Designing a minibinder against Helicobacter RNA pseudouridylate synthase

Target sequence, possibly one domain of the enzyme: MPFIEEVFTPKAPTKAAKFVAEVLACSLKQAQSHIDRGRLCTMQGQKLHKAQILDQPVRLLFFKPALKPKITPIFNTPFFALYYKPKNLYSHPKNHHTDSLYESIYAHNPQARLIHRLDYETSGLVLVSQSKAHENALRELFSLRRIQKTYLASVQGDLRLYASGAFSVILPILEPSSIRGDLGVRSKIDTRGKFSATTIEILGYNPRTNQTHLKITPLTGRTHQIRLHLSALGFPIVGEPLYTEDTQARAYLDAKKADFLGEWATWQTQLALEAVGLDFKLLGLFFALRLPR

Starting minibinder, 80 residues: MKTFKEHLDIAEEIVEAAKEAPPTPGDVMIMLQGLDPENPNAQLLAAIITLFLTAKNDPEKREEAIKEAEELVEIGRKLL

Predicted complex (target, then binder):
């Protein structure tokens, strides 16, 4: 049952498009689309126009996924839980239009709070606060860099030609904004960027696929940091759809935006990047959490 | 293991060669080898690398990157 109808009351006279954008946490253009499709009406069922001033209760039909399959945490304590995020799933809902890991968790544990995130394309371990009371302590592990994160990745090419053992990529990252985005969503290597460091250890090389297998320890957590750092060196992660040639990245983003009903599944990639370990101290105890197996 | 002086020597060589052709991926990787992310001097070397990565294959941007990189090398020499 993907669509529901709810009653909302403006706190003050408000233009219909602005009100719907606020209620659904979406763009003004998306709100206008909802209204143009006849999803906003009076309590008496008369359809409202996007430019109308609303000062009475209204009925709004919108997508709200009410039922989610239960997901089971890998590891559970009174303070936090550990979940596995599959590839090609948002950590948080994007503008309330899409499925996310958080929505699946929240459906069965409404006290849960995400305290960090993985990229849409990235799979692996996600740490979740079990309550509002512990949320800040857990967030501080990430913001104060008191947590070691471990990833496994495969890159295209033979990185052994340029490095042995472990080394650090220290390149500043300028994160995107809605005003200045590179394709709207890409981060970039830029002298105006924030300090960013990723430690890379070569685990091995497969000559049949021409792929190098890596253990990765990011010291900072900038948007798409690992993906951008590796692509900037000329060794993109296998399956990287975004930090690639501009025409291909644009096509990927256009397909992702245009169709989530079936054709998107054929455009999705299998990014060879997985969060496999989290090491931290909490309340005097050491935790070394690993992806099972 | 490279010292800061050795890193600056390498960076200066790459900056000079950049006058004739863009730095190669190998040049970038050599500059990154042995950098300690907790050492503030590593950020100066990272800035030099970043200037060339943002210039890519644009000759005008490469000329500006060379000028700025030469200034950073000079600053680095004063820290020795």
């Amino acid at each position: 049952m993907p669509f529901i109808e709810e009653v909302f009351t403006p706190k003050a006279p408000t233009k219909a498009a602005k009100f719907v954008a606020e209620v659904l946490a979406c763009s003004l253009k998306q709100a206008q689309s909802h209204i143009d499709r006849g999803r906003l009406c009076t309590m008496q069922g008369q359809k409202l126009h996007k430019a109308q001033i609303l000062d009475q209760p209204v009925r709004l039909l919108f997508f709200k996924p009410a039922l989610k399959p239960k997901i089971t945490p890998i590891f559970n304590t009174p303070f936090f839980a550990l979940y596995y995020k599959p590839k090609n799933l948002y950590s948080h809902p994007k503008n309330h239009h899409t499925d996310s890991l958080y929505e699946s968790i929240y459906a069965h544990n409404p006290q849960a709070r995400l305290i960090h995130r993985l990229d849409y394309e990235t799979s692996g371990l996600v740490l979740v606060s079990q309550s509002k009371a512990h949320e800040n302590a857990l967030r501080e592990l990430f913001s104060l860099r008191r947590i070691q994160k471990t990833y496994l990745a495969s890159v295209q090419g033979d990185l052994r030609l340029y490095a042995s053992g472990a080394f650090s990529v220290i390149l500043p990252i300028l994160e995107p904004s809605s005003i200045r985005g590179d394709l709207g969503v890409r981060s970039k290597i830029d002298t105006r960027g924030k300090f960013s460091a990723t430690t890379i250890e070569i685990l091995g090389y497969n000559p049949r696929t021409n792929q190098t297998h890596l253990k990765i320890t990011p010291l900072t957590g900038r948007t798409h940091q690992i993906r951008l750092h590796l692509s900037a060196l000329g060794f993109p992660i296998v399956g990287e759809p975004l930090y690639t040639e501009d025409t291909q990245a644009r096509a990927y983003l256009d397909a992702k935006k245009a169709d989530f009903l079936g054709e998107w599944a054929t455009w999705q990639t299998q990014l060879a990047l997985e969060a496999v370990g989290l090491d931290f101290k909490l309340l005097g105890l050491f935790f070394a959490l690993r992806l099972p197996r | 293991m490279k010292t800061f002086k050795e890193h600056l020597d390498i960076a200066e060589e790459i900056v000079e060669a950049a006058k004739e052709a863009p730095p190669t991926p190998g040049d970038v990787m050599i500059m990154l080898q042995g950098l300690d992310p907790e050492n503030p001097n590593a950020q100066l070397l990272a800035a030099i690398i970043t200037l060339f990565l943002t210039a890519k294959n644009d000759p005008e941007k490469r000329e500006e990157a060379i000028k700025e990189a030469e200034e950073l090398v000079e600053i680095g020499r004063k820290l020795l």

The site centres on a target strand carrying Phe167 through Leu171. The binder's helix 2 lies against the target's Tyr162, Phe167 and Leu233, and the following loop crosses Ile170. Helix 3 covers the target's Leu171 and reaches its loop at Ile189 to Thr191.

All structures and binding outcomes here are computed, and none is measured. Each candidate makes one edit to the binder's parent sequence, meaning the best design so far.

1. Q: What does Q33R do in the binder's loop? A: Predicted affinity falls, and the edit is dropped. Gln33 rests against the target's Ala163. Arginine keeps that contact and adds a hydrogen bond to the backbone of target Tyr162. The contacts do not explain the loss, though restraining a long, charged side chain may be costly.

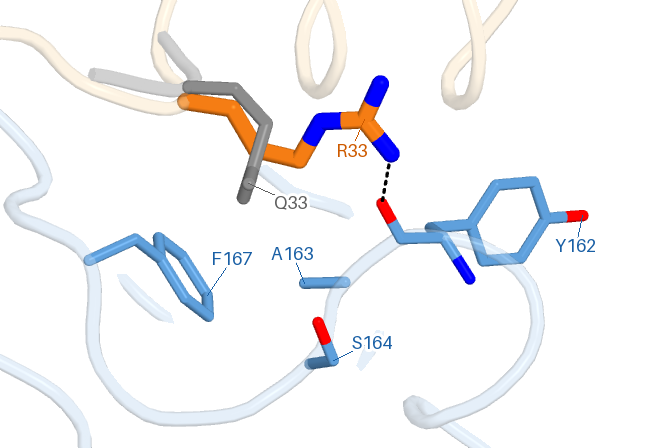
Q33R near target Tyr162, Ala163 and Phe167, with the old side chain gray, the new one orange and target residues blue. Each close-up shows one of several predicted models, with close polar atoms joined by dashes; the discussion ignores those that don't recur across predictions.

2. Q: How does L32R fare in helix 2? A: Predicted affinity falls sharply, so leucine stays. Leu32 only grazes the target's Ser168, Val169, Ile170 and Leu233. The arginine candidate cannot be placed reliably, leaving its contacts unknown. A charge is plausibly unwelcome in such nonpolar surroundings.

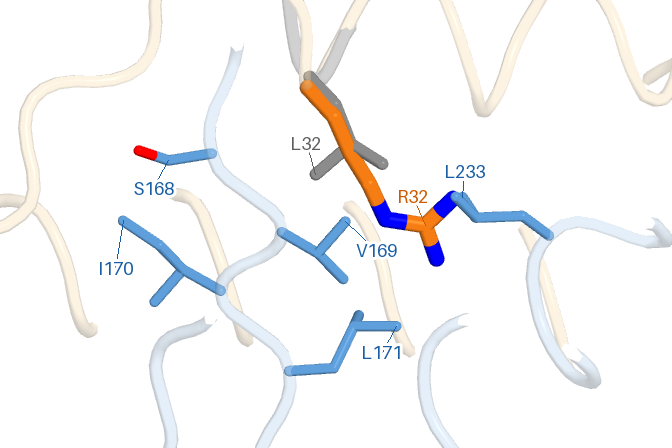
L32R beside target Ser168 through Leu171 and Leu233.

3. Q: What about A47N, in helix 3? A: Predicted affinity rises, and the edit joins the parent sequence. Alanine hardly reaches the target's Thr191, whereas asparagine sits against it, perhaps because a longer, polar side chain suits this polar loop. Elsewhere, binder Pro25 now meets target Tyr162, while binder Gln33 leaves target Ala163.

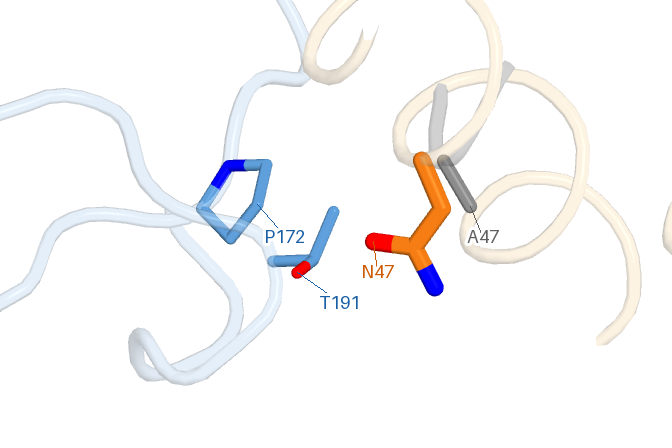
A47N with target Pro172 and Thr191.

4. Q: What follows from T50I, a turn further along? A: There is a large fall in predicted affinity, and threonine is retained. Both side chains touch the target's Pro172, Ile189, Asp190 and Thr191. Although binder Gln33 regains target Ala163, the binder's Pro37, Leu51 and Leu53 lose target Ser168, Thr191 and Leu171, respectively. The bulkier isoleucine, which lacks a hydroxyl, may unseat the helix.

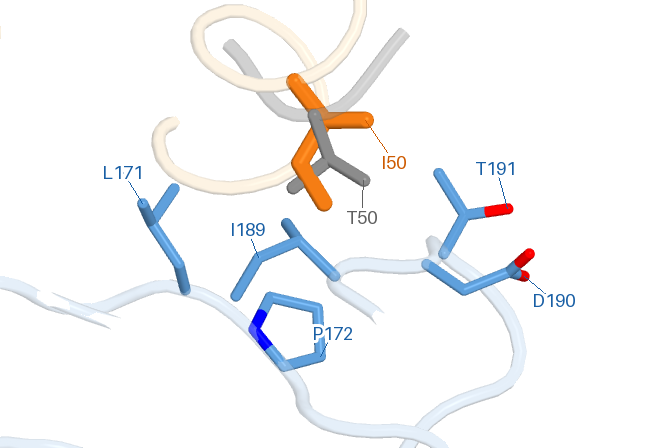
T50I among target Pro172, Ile189, Asp190 and Thr191.

5. Q: How does the binder's loop respond to L35F? A: Predicted affinity falls, leaving the parent sequence unchanged. Leucine and phenylalanine both lie against the target's Ile170, so the contacts offer no clear cause. A flat, rigid ring may fit that branched side chain less well.

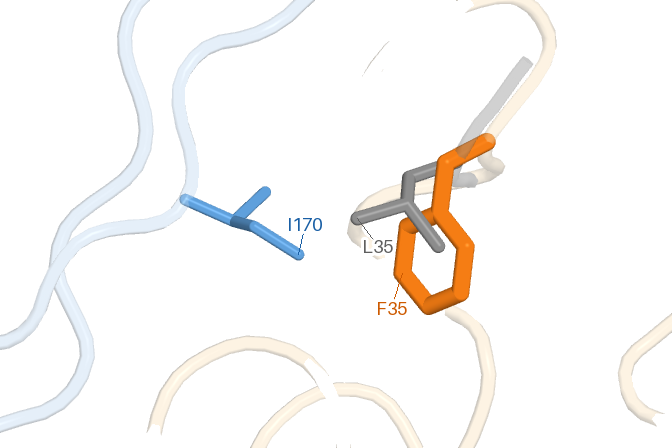
L35F beside target Ile170.

6. Q: What happens with A46G, in helix 3? A: Predicted affinity rises, and glycine is carried forward. Alanine presses on the target's Ile170, while glycine just brushes Ile170, Leu171 and Pro172. Binder Ala42 now reaches target Ile170, and binder Gln33 hydrogen-bonds to the backbone of target Ser164. Glycine usually costs helix stability, but removing the methyl group may let the surfaces settle together.

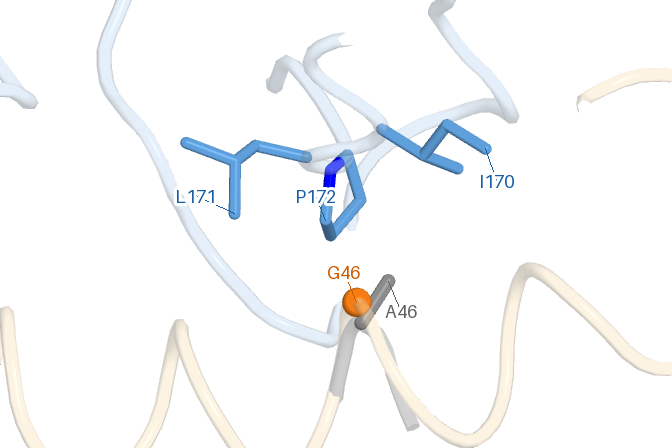
A46G facing target Ile170, Leu171 and Pro172.

7. Q: Back in helix 2, what does L32F do? A: Predicted affinity holds about level, and the edit is not adopted. In this parent sequence Leu32 touches the target's Val169. Phenylalanine spreads across target Ser168 through Leu171 and reaches Leu233. The position seems to tolerate nonpolar bulk better than charge, yet broader contact brings no evident reward.

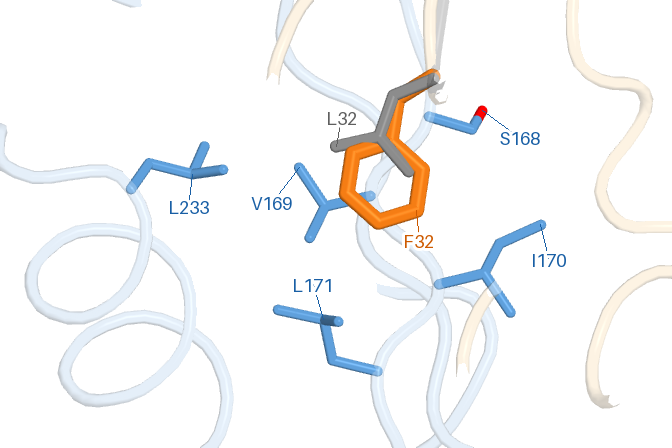
L32F with target Ser168 through Leu171 and Leu233.

8. Q: And P37N, in the binder's loop? A: Predicted affinity falls, so proline remains. Pro37 lies on the target's Ser168 and Ile170. Asparagine keeps the Ile170 contact and hydrogen-bonds to target Ser168 and Thr199, but binder Ala42 loses Ile170. The new bonds may not compensate for giving up a ring that shapes the loop.

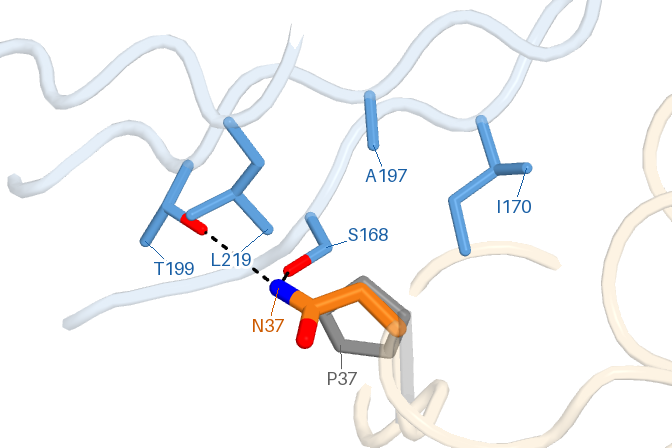
P37N near target Ser168, Ile170 and Thr199.

9. Q: What comes of A42P, in helix 3? A: Predicted affinity falls steeply, and the candidate is set aside. Alanine touches the target's Ile170, and proline adds Phe195, while the bond from binder Gln33 to target Ser164 disappears. Proline restricts the backbone and has no amide hydrogen, so it may distort this part of the helix.

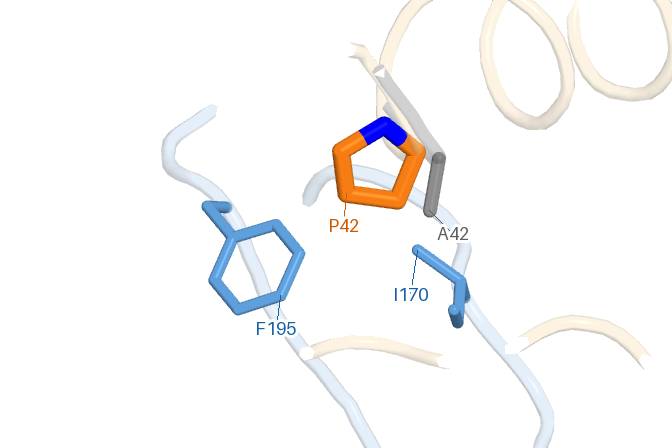
A42P with target Ile170 and Phe195.

10. Q: Where does G46M, in the same helix, lead? A: To a large fall in predicted affinity, so glycine stays. Methionine replaces a glancing approach with direct packing against the target's Ile170. However, binder Ala42 loses that residue, and binder Gln33 loses its bond to target Ser164. Both contacts arrived with glycine, which suggests that methionine wedges the surfaces apart.

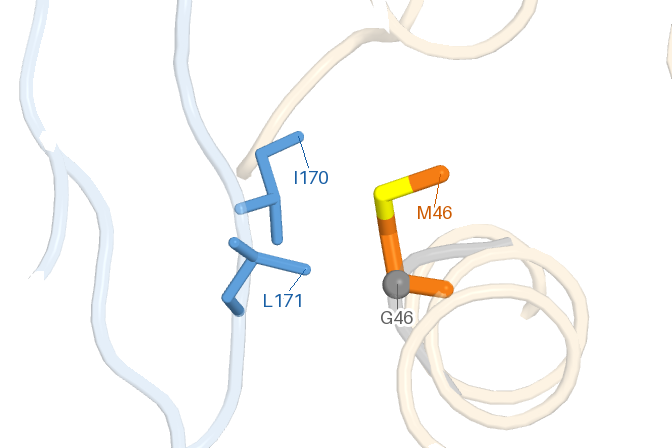
G46M facing target Ile170 and Leu171.

11. Q: How does the loop edit P37M compare with the parent sequence? A: Predicted affinity falls a long way, and the edit is discarded. Methionine keeps proline's contacts with the target's Ser168 and Ile170 and adds Ala197, but binder Ala42 again loses Ile170. Nonpolar reach apparently cannot replace proline's compact, rigid shape.

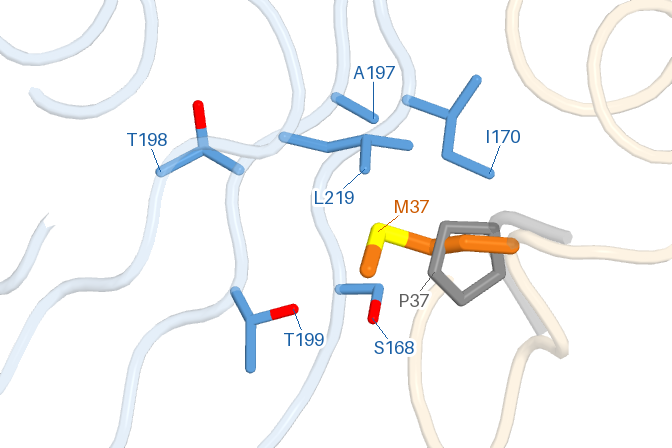
P37M near target Ser168, Ile170 and Ala197.

12. Q: What is the effect of M29S, in helix 2? A: Predicted affinity falls sharply, and methionine is kept. Met29 spans the target's Tyr162, Phe167 and Leu233, whereas serine reaches only Tyr162. Binder Gln33 also shifts its hydrogen bond from the backbone of target Ser164 to that of Tyr162. A short, polar side chain probably leaves this hydrophobic patch underfilled.

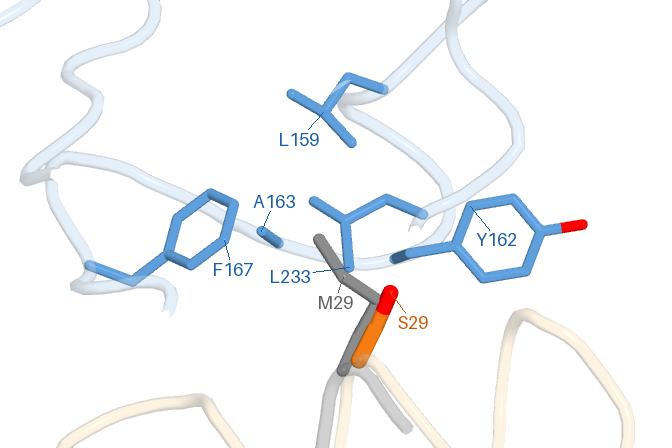
M29S among target Tyr162, Phe167 and Leu233.

13. Q: What does G46S bring to helix 3? A: A fall in predicted affinity, so the parent sequence stands. Where glycine skims the target's Ile170, serine packs against it and hydrogen-bonds to its backbone. Yet the binder's Gln33, Ala42 and Gln43 lose target Ser164, Ile170 and Phe195, respectively. With alanine, methionine and serine all behind glycine, space looks like the constraint.

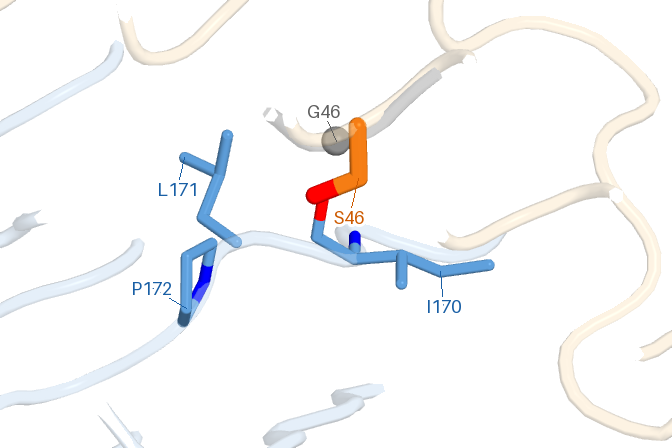
G46S beside target Ile170, Leu171 and Pro172.

14. Q: How does P37T fare in the loop? A: Predicted affinity falls, and the edit is left out. Threonine retains proline's contact with the target's Ile170 but not with Ser168. Binder Ala42 loses target Ile170, and binder Gln33 its bond to target Ser164. Every replacement tried for Pro37 disturbs Ala42, suggesting that proline helps position helix 3.

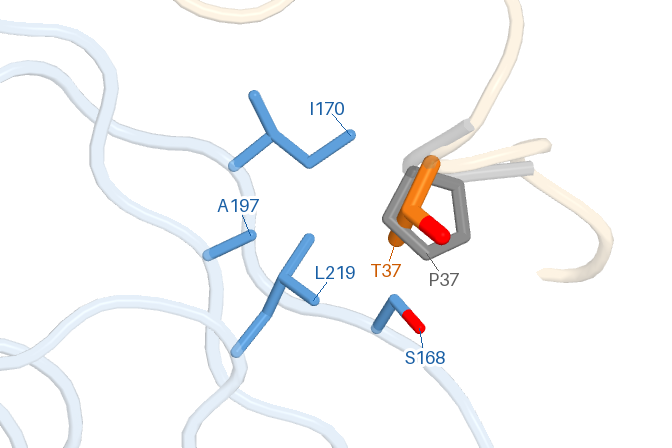
P37T near target Ser168, Ile170 and Leu219.

15. Q: What happens with P25L, in helix 2? A: Predicted affinity rises, and the edit is kept. Proline touches only the target's Tyr162, while leucine extends to Leu233 and Phe235. Binder Leu32 also gains target Leu233. Fuller coverage of this hydrophobic patch seems to outweigh binder Gln33 losing its bond to target Ser164 and binder Thr50 leaving target Pro172.

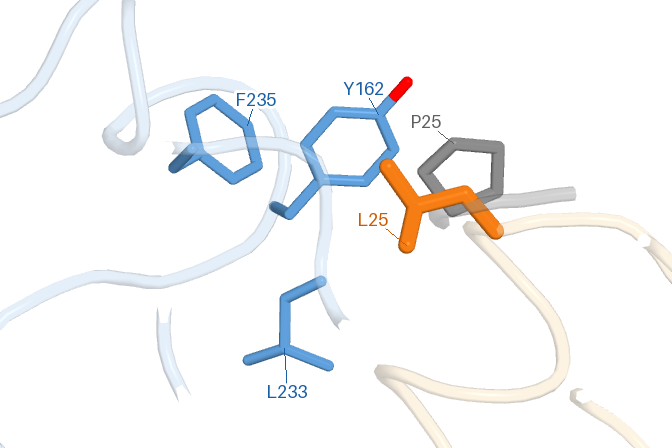
P25L with target Tyr162, Leu233 and Phe235.

The best design overall is P25L/A46G/A47N, with a confidently modelled interface and predicted affinity far above that of the starting design.

Its sequence: MKTFKEHLDIAEEIVEAAKEAPPTLGDVMIMLQGLDPENPNAQLLGNIITLFLTAKNDPEKREEAIKEAEELVEIGRKLL

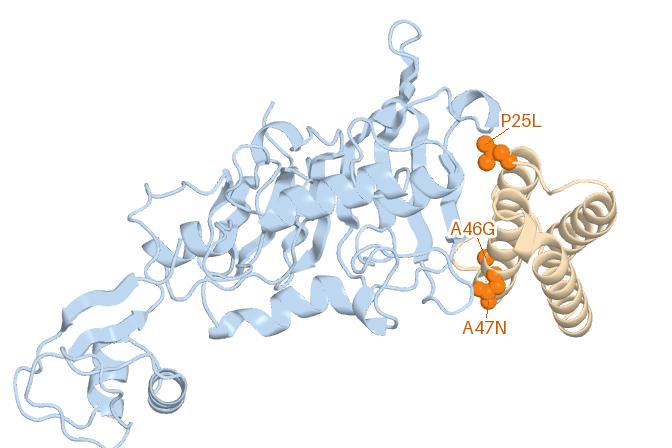
The whole final complex, with the target pale blue, the binder pale orange and the side chains changed by P25L/A46G/A47N as orange spheres.

What, then, does this target want from a binder? The predictions favor substantial nonpolar side chains on helix 2. The binder's Leu25 and Met29 together cover the target's Tyr162, Phe167, Leu233 and Phe235, and binder position 32 accepts leucine or phenylalanine. Around target Ile170, they favor a close fit from the binder's Leu35, a rigid Pro37, a small Ala42 and no side chain at position 46. Further along helix 3, they favor polar Asn47 and Thr50 against the target loop bearing Thr191. Binder Leu51 also meets that loop, and binder Ile49 and Leu53 cover target Leu171, although no candidate tests those positions.

The predictions disfavor arginine at binder position 32 or 33, serine at 29, phenylalanine at 35, proline at 42, isoleucine at 50, and every replacement tried for Pro37 or Gly46. They also caution against chasing a new hydrogen bond or contact when it costs the packing of neighbouring residues.